The target is a plasmid stabilization system protein from Alphaproteobacteria, possibly a single domain of it. The binding site centers on a helical stretch that mixes hydrophobic and charged side chains, bordered by nearby loops and strands, including the start of the chain.

Target sequence: MTPKAVIFTPEALQDISDIYDWISSQGGAAIAASYLTRLESYCLCFDLLPERGSLRHDLRKGLRVTSFERRITLTSVVTQTEVIFVRLFRRGRDWEALVRTETD

The binder is a 115-residue nanobody with this starting sequence: EVQLVESGGGLVQAGESLRLSCAASGSTSGIANWGWYRQPPGKQREGVAAIAIDDTALYAESVKGRFAISKANAKNTVYLQMNSLRPEDTAVYYCKVYANGRSYWGQGTQVTVSS

The predicted pose of the binder on its target:
């Protein structure tokens, strides 16, 4: 049995780009690059331990929600073979409202 | 290419401790995370613990509070301290790293916990 594949949706990849831009505008490119390196390393650990966070079936069936460094909300779903990061939201966004809108 | 060698397995009594080690060699500069998983007898492989580059550790619920993952970057080695062992912890334990878009794992080391 192999570890699950860690997948980022196109939307999650755009979220990562937006997070980089935000951090870079606040503290510079070196800080942003370091943060994204740590974020990526953390997300990749889900290949072994995919069932992280709290289940939020009320937002989307099977959706799991966790946080990274209390600054990024991570949303994911787990399949038989994959951990799929659906969206990533920086602190200060109304991520629940955004997720509810997208599931329509 | 990364090679992994586990050590430290053995036979112990319930309630005892073991410390597993996993030494990485080869192209180790690109390792993005380290982990341990296990295969209990007759069951599928399951994740046990993982550690990120900033030393953030994650654990399966079944081992949280009893096991501790750590790493020594200068030695390219990851450790699993297993305390308060139970018979259900009996398994082959595998070290795993994710590097350069690929997973690598070791040959496994047997841990047997007798009641």
């Amino acid at each position: 049995m192999t570890p699950k594949a860690v997948i980022f949706t196109p939307e999650a990849l755009q979220d990562i780009s937006d997070i980089y831009d935000w951090i870079s505008s606040q503290g510079g490119a070196a800080i942003a690059a370091s943060y994204l390196t740590r974020l990526e390393s953390y997300c990749l650990c889900f290949d072994l331990l995919p069932e992280r966070g709290s289940l939020r079936h009320d937002l989307r069936k099977g959706l799991r929600v966790t946080s990274f460094e209390r600054r990024i909300t991570l949303t994911s779903v787990v399949t038989q073979t994959e951990v799929i990061f659906v969206r990533l939201f920086r602190r200060g966004r109304d991520w629940e409202a955004l997720v509810r809108t997208e599931t329509d | 290419e990364v090679q992994l060698v586990e050590s430290g397995g053995g036979l112990v009594q319930a309630g005892e401790s073991l410390r597993l080690s996993c030494a990485a060699s080869g192209s180790t500069s690109g390792i993005a995370n380290w982990g341990w998983y296990r295969q209990p007898p007759g069951k599928q492989r399951e994740g046990v613990a993982a550690i990120a580059i900033d030393d953030t550790a994650l654990y399966a619920e079944s081992v949280k509070g009893r096991f501790a993952i750590s790493k020594a970057n200068a030695k390219n080695t990851v450790y699993l301290q297993m305390n308060s062992l139970r018979p259900e912890d009996t398994a082959v334990y595998y070290c795993k790293v994710y590097a350069n878009g690929r997973s690598y794992w070791g040959q496994g080391t047997q841990v047997t916990v007798s009641s």

Numbering runs sequentially along each chain rather than following an antibody scheme. All edits are in the binder, and target residues are identified as such. Each variant is compared with the parent sequence, the best design up to that point. The structures and binding effects, however believable, are computed and have not been measured.

## Variant 1: Asn33 to Leu, Ile53 to Thr

Asn33, in CDR1, lies against target Leu44 and Cys45 and hydrogen-bonds to the Leu44 backbone. Ile53, in CDR2, touches target Thr37 and Ser41, with a backbone hydrogen bond to the latter. The double edit ranks far worse and yields no reliable model of the complex. Removing a polar group at one position and hydrophobic surface at the other may loosen the hold on the helix, but the effects cannot be separated.

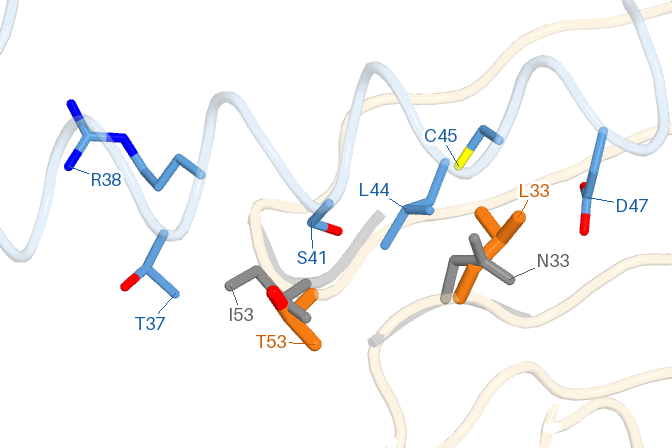
Asn33 to Leu and Ile53 to Thr, overlaid on the parent pose near target Thr37, Ser41, Leu44 and Cys45, with old side chains gray, new ones orange and target residues blue. Here and below, any dashes link polar atoms that lie close in one sampled model; the description keeps to bonds found in a majority of the models.

## Variant 2: Thr56 to Ile, Ser103 to Arg

Thr56, in CDR2, rests on target Tyr42, while Ser103, in CDR3, only grazes target Asp47. The pair is predicted to improve binding and enters the parent sequence. Ile56 reaches target Phe68 as well as Tyr42, and Arg103 meets target Pro3. The hydrogen bond from binder Asn33 moves to the target Ser41 backbone. Added packing is a plausible reason, though either edit could be responsible.

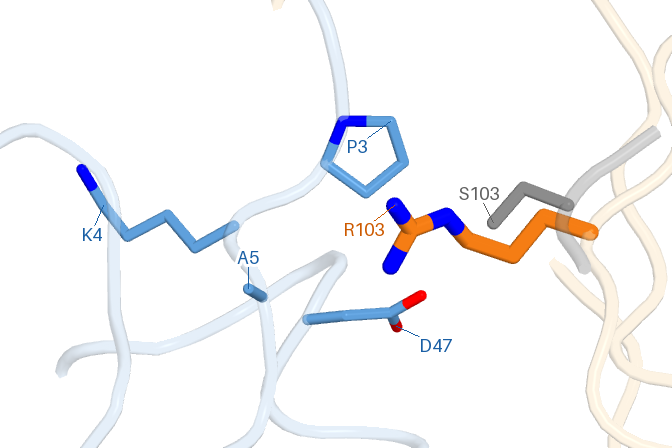
Ser103 to Arg, with target Pro3, Lys4, Ala5 and Asp47.

## Variant 3: Ala50 to Val

Ala50, in CDR2, sits against target Cys45. With valine, the design is predicted to bind much worse. Val50 adds contacts with target Leu48 and Leu49, and the Asn33 hydrogen bond returns to target Leu44. More contact is not necessarily a better fit: the branched side chain may push on a closely seated helix.

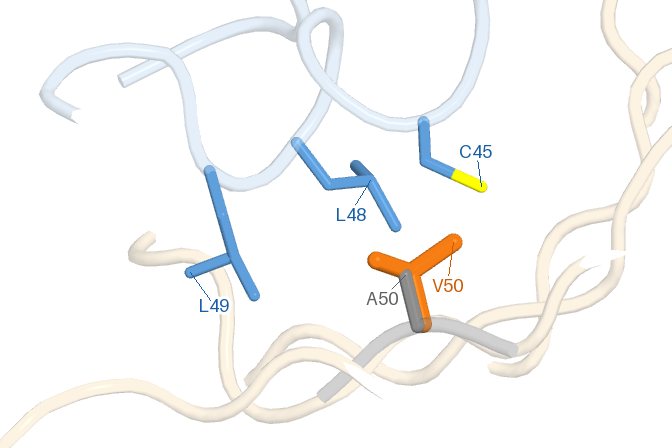
Ala50 to Val, with target Cys45, Leu48 and Leu49.

## Variant 4: Ala52 to Pro, Asp54 to Asn

In CDR2, Ala52 touches target Ser41, and Asp54 lies against target Arg38, close to the like charge of target Glu69. The ranking is essentially unchanged, so neither edit is kept. Pro52 extends to target Tyr42 and Cys45, and Asn54 hydrogen-bonds to Glu69, but binder Ile56 loses target Tyr42 and Phe68. The gains and losses may cancel.

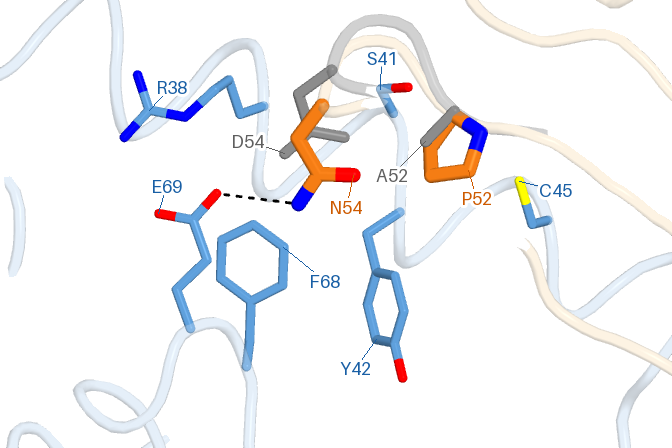
Ala52 to Pro and Asp54 to Asn, with target Arg38, Ser41, Tyr42, Cys45 and Glu69.

## Variant 5: Ala32 to Leu, Ile53 to Thr

Ala32, in CDR1, makes a backbone hydrogen bond to target Ser41. Ile53 does too, and in this parent it also covers target Thr37, Arg38 and Ser41. The predicted effect is neutral, and the parent stays. Both hydrogen bonds survive. Leu32 gains contact with target Glu40, while Thr53 gives up Thr37 and Arg38, suggesting a trade.

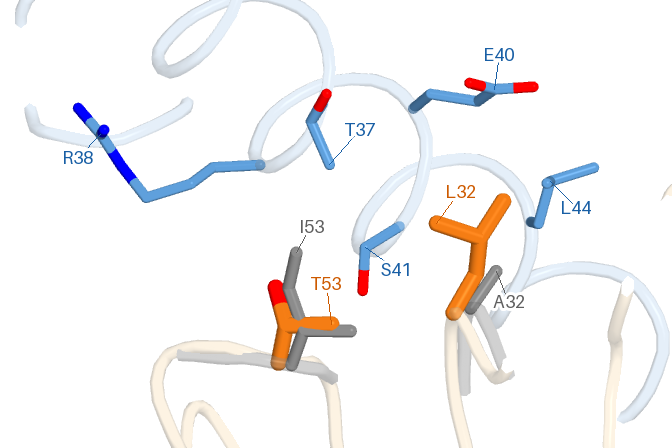
Ala32 to Leu and Ile53 to Thr, with target Thr37, Arg38, Glu40 and Ser41.

## Variant 6: Ala32 to Leu

Here Ala32, with its backbone bond to target Ser41, is replaced alone. The variant ranks better and becomes the parent sequence. Leu32 keeps the bond and lies along target Glu40, probably burying the nonpolar part of that side chain. Comparison with variant 5 suggests that Thr53 cancels this benefit, so isoleucine appears to suit position 53 better.

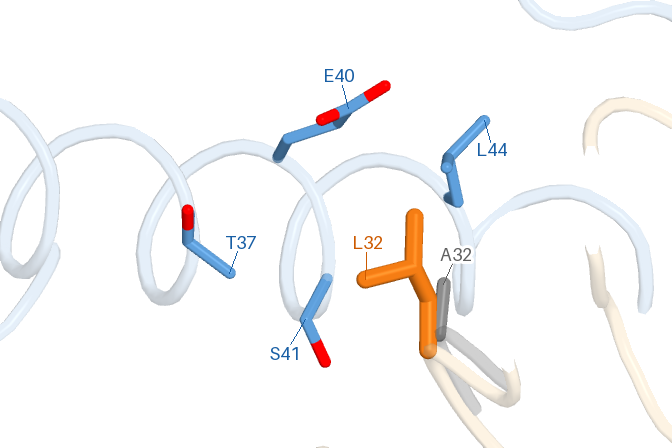
Ala32 to Leu, with target Thr37, Glu40, Ser41 and Leu44.

## Variant 7: Asn33 to Lys

Asn33 now touches target Cys45 and hydrogen-bonds to the target Ser41 backbone. Lysine is predicted to impair binding severely, and no dependable pose emerges. Although target Asp47 is nearby, a positive charge may be costly to bury against the largely nonpolar Leu44 and Cys45.

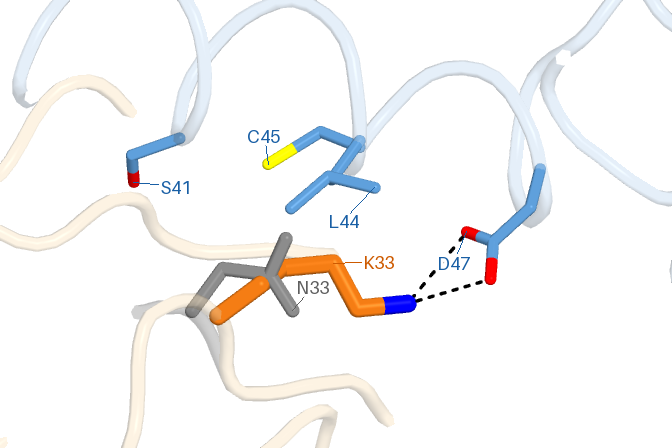
Asn33 to Lys, with target Ser41, Leu44, Cys45 and Asp47.

## Variant 8: Asn33 to Ser

The same asparagine, with its links to target Ser41 and Cys45, gives way to a smaller polar residue. The two designs rank about level, and the parent is retained. Ser33 touches target Leu44, and binder Leu32 settles onto target Ser41 and Leu44. The asparagine's hydrogen bond seems dispensable, perhaps because this packing compensates.

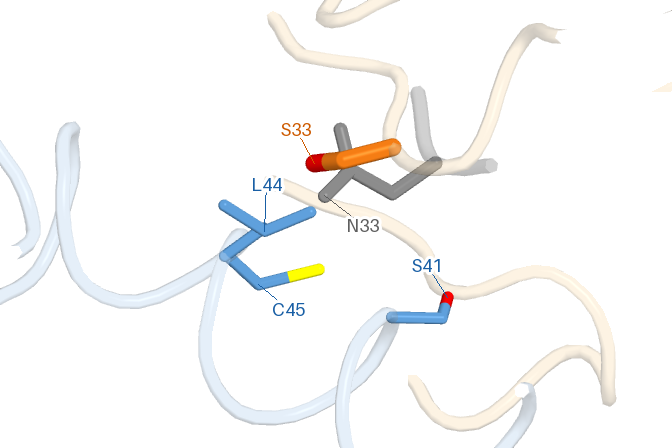
Asn33 to Ser, with target Ser41, Leu44 and Cys45.

## Variant 9: Leu58 to Ala

Leu58, in CDR2, nestles against target Tyr42, Phe46 and Arg52. The predicted effect of alanine is strongly negative. Only the Arg52 contact remains, and hydrogen bonds from binder Asn33 to target Ser41 and from the binder Tyr59 backbone to target Arg52 disappear. Leucine probably anchors this region by filling space beside the aromatic rings.

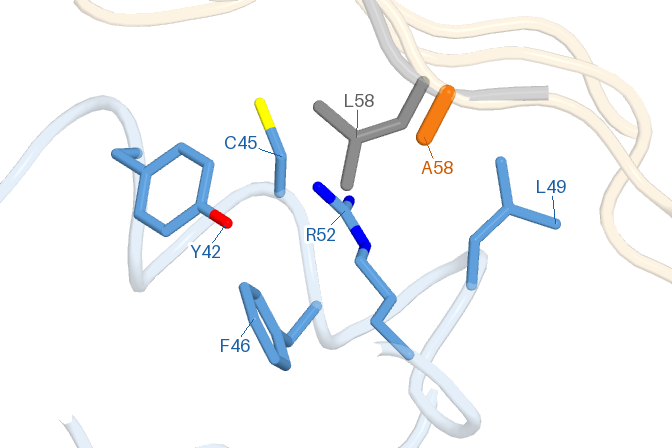
Leu58 to Ala, with target Tyr42, Phe46 and Arg52.

## Variant 10: Gly35 to Gln

Gly35, in CDR1, makes only slight contact with target Leu48. By the score, the glutamine variant is far inferior. Gln35 hydrogen-bonds to target Asp47 and presses on Leu48, and binder Tyr37 and Trp105 reach target Pro3. However, binder Ile56 loses target Phe68, and Leu58 loses target Tyr42 and Phe46. The added bulk seems to tilt the target away from its CDR2 contacts.

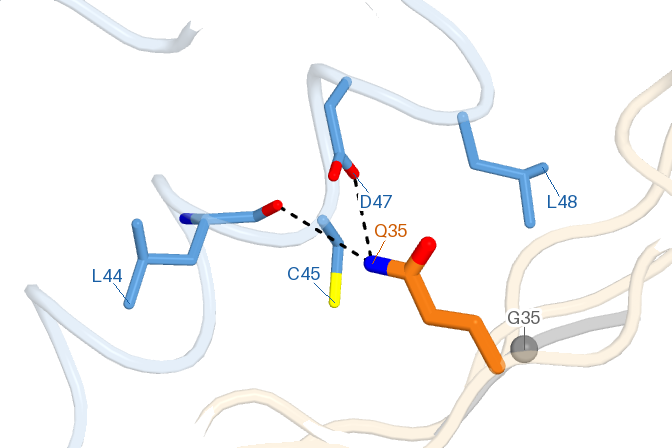
Gly35 to Gln, with target Leu44, Cys45, Asp47 and Leu48.

## Variant 11: Ala50 to Trp

The methyl group of Ala50, facing target Cys45, is exchanged for an indole ring. This ranks far worse, with no trustworthy placement of the binder. Taken with the valine result, it suggests that position 50 has little room to spare.

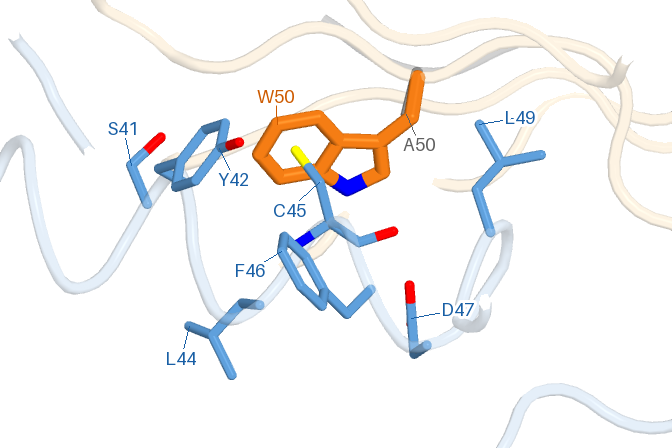
Ala50 to Trp, overlaid on the parent pose near target Tyr42, Cys45, Phe46 and Leu49.

## Variant 12: Asn33 to Tyr

Asn33 still contacts target Cys45 and the Ser41 backbone. With tyrosine, the design is predicted to bind better, and it becomes the parent sequence. Tyr33 spreads across target Leu44, Cys45, Asp47 and Leu48 and hydrogen-bonds to Asp47. Binder Leu32 gains target Ser41 and Leu44, and binder Tyr37 gains target Pro3, although binder Lys96 loses its salt bridge to Asp47. Tyrosine likely fits because it offers a broad ring to the nonpolar patch and an uncharged polar tip to the acid beside it.

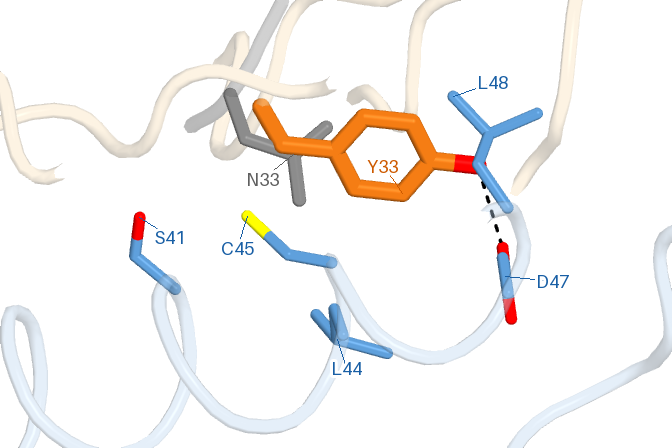
Asn33 to Tyr, with target Leu44, Cys45, Asp47 and Leu48.

## Variant 13: Leu58 to Lys

Leu58 remains in contact with target Tyr42, Phe46 and Arg52. Lysine is predicted to impair binding greatly, leaving the pose uncertain. It would put a positive charge beside the aromatic rings and Arg52. Like the alanine variant, this points to a need for hydrophobic bulk.

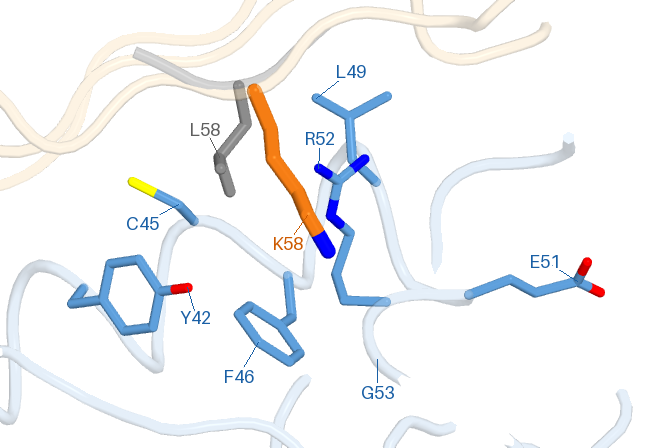
Leu58 to Lys, overlaid on the parent pose near target Tyr42, Phe46 and Arg52.

## Variant 14: Arg103 to Lys

In the current parent, Arg103 lies against target Ala5 and Asp47 and forms a salt bridge with the latter. The lysine variant ranks much worse. Lys103 keeps the bridge and binder Lys96 regains its own, but the Ala5 contact goes. Binder Tyr37 also loses target Pro3, and binder Ala50 loses target Leu48. Charge alone appears insufficient, and the broad, flat end of arginine may help seat the target.

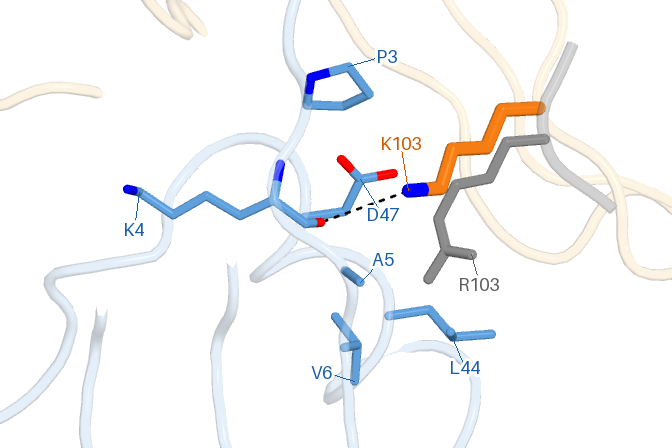
Arg103 to Lys, with target Pro3, Ala5 and Asp47.

## Variant 15: Leu32 to Thr

Leu32 now covers target Glu40, Ser41 and Leu44, with its backbone bonded to Ser41. For threonine, the predicted effect is large and negative. The backbone bond persists, but the packing is gone. The Lys96 salt bridge returns, while binder Gln44 and Arg45 lose their hydrogen bonds to target Thr2, and Ala50 loses target Leu48. Threonine is probably too short and polar to cover the helix as leucine does.

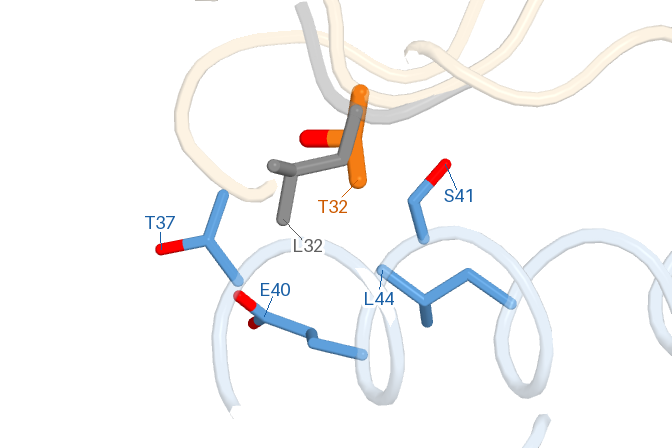
Leu32 to Thr, with target Glu40, Ser41 and Leu44.

## Variant 16: Ile51 to Leu, Asp54 to Val

Ile51, in CDR2, just brushes target Cys45, and Asp54 lies against target Arg38 near Glu69. The pair is far inferior by the score and gives no convincing complex. Valine may suit these charged neighbors poorly, or leucine may disturb the base of the loop, but neither edit is tested alone.

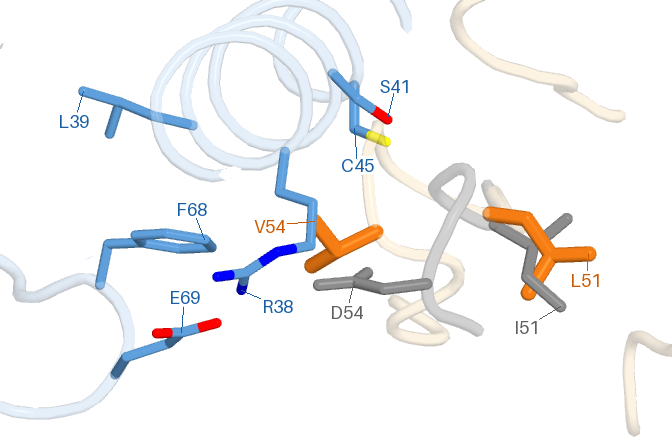
Ile51 to Leu and Asp54 to Val, overlaid on the parent pose near target Arg38, Cys45 and Glu69.

## Variant 17: Leu32 to Phe, Asp54 to Thr

Leu32 spans target Glu40, Ser41 and Leu44 and bonds to Ser41 through its backbone, while Asp54 sits by target Arg38 and Glu69. This variant is predicted to bind far worse, and its pose cannot be placed reliably. The phenyl ring may crowd the helix, or a branched residue may fit badly at position 54. The cause remains unresolved.

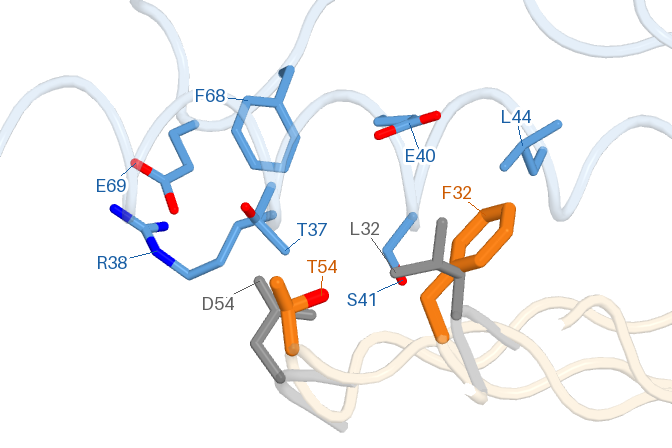
Leu32 to Phe and Asp54 to Thr, overlaid on the parent pose near target Arg38, Glu40, Ser41, Leu44 and Glu69.

## Variant 18: Arg103 to Asn

Arg103, which touches target Ala5 and pairs with Asp47, is swapped for a short, neutral residue. The ranking is far worse. Asn103 hardly reaches Asp47, although the Lys96 salt bridge returns. Binder Leu32, Tyr37 and Gln44 lose their contacts with target Ser41, Pro3 and Thr2, respectively. Together with the lysine result, this suggests that both the reach and the shape of arginine matter.

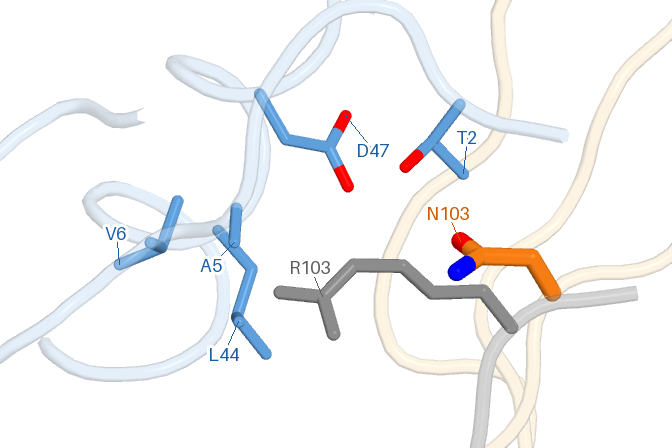
Arg103 to Asn, with target Thr2, Ala5 and Asp47.

## What the target asks of a binder

The best design is variant 12, which carries Ala32 to Leu, Asn33 to Tyr, Thr56 to Ile and Ser103 to Arg. It ranks far better than the starting design, and its interface is modelled with confidence.

Final sequence: EVQLVESGGGLVQAGESLRLSCAASGSTSGILYWGWYRQPPGKQREGVAAIAIDDIALYAESVKGRFAISKANAKNTVYLQMNSLRPEDTAVYYCKVYANGRRYWGQGTQVTVSS

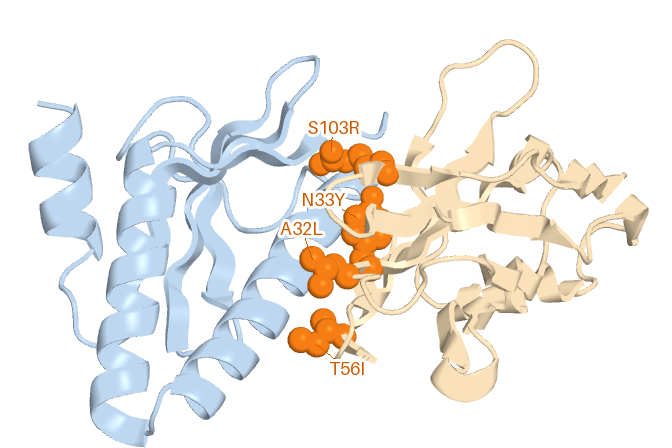
The final complex, with the target pale blue, the binder pale orange and the side chains that differ from the start as orange spheres.

The predictions favor close hydrophobic coverage of the target helix, supported by well-placed polar contacts. In CDR1, they favor leucine at position 32, lying along target Glu40, Ser41 and Leu44, and tyrosine at 33, covering the patch from Leu44 to Leu48 and bonding to Asp47. In CDR2, they favor Ile53 on target Thr37, Arg38 and Ser41, and Leu58 against target Tyr42, Phe46 and Arg52. Ile56 also touches Tyr42, though its own contribution is never isolated. In CDR3, arginine is preferred at 103, where it combines packing on target Ala5 with a salt bridge to Asp47. Binder framework residues Tyr37, Gln44, Arg45 and Gly47 hold the start of the target chain in the model but are untested.

The predictions argue against enlarging binder Gly35 or Ala50, placing lysine at 33 or 58, shortening Leu32 or Leu58, and replacing Arg103, even with lysine. Valine and threonine at 54 are suspect, though each is tried only alongside another edit. Throughout, a new hydrogen bond or salt bridge appears to be worth little when it comes at the expense of existing packing.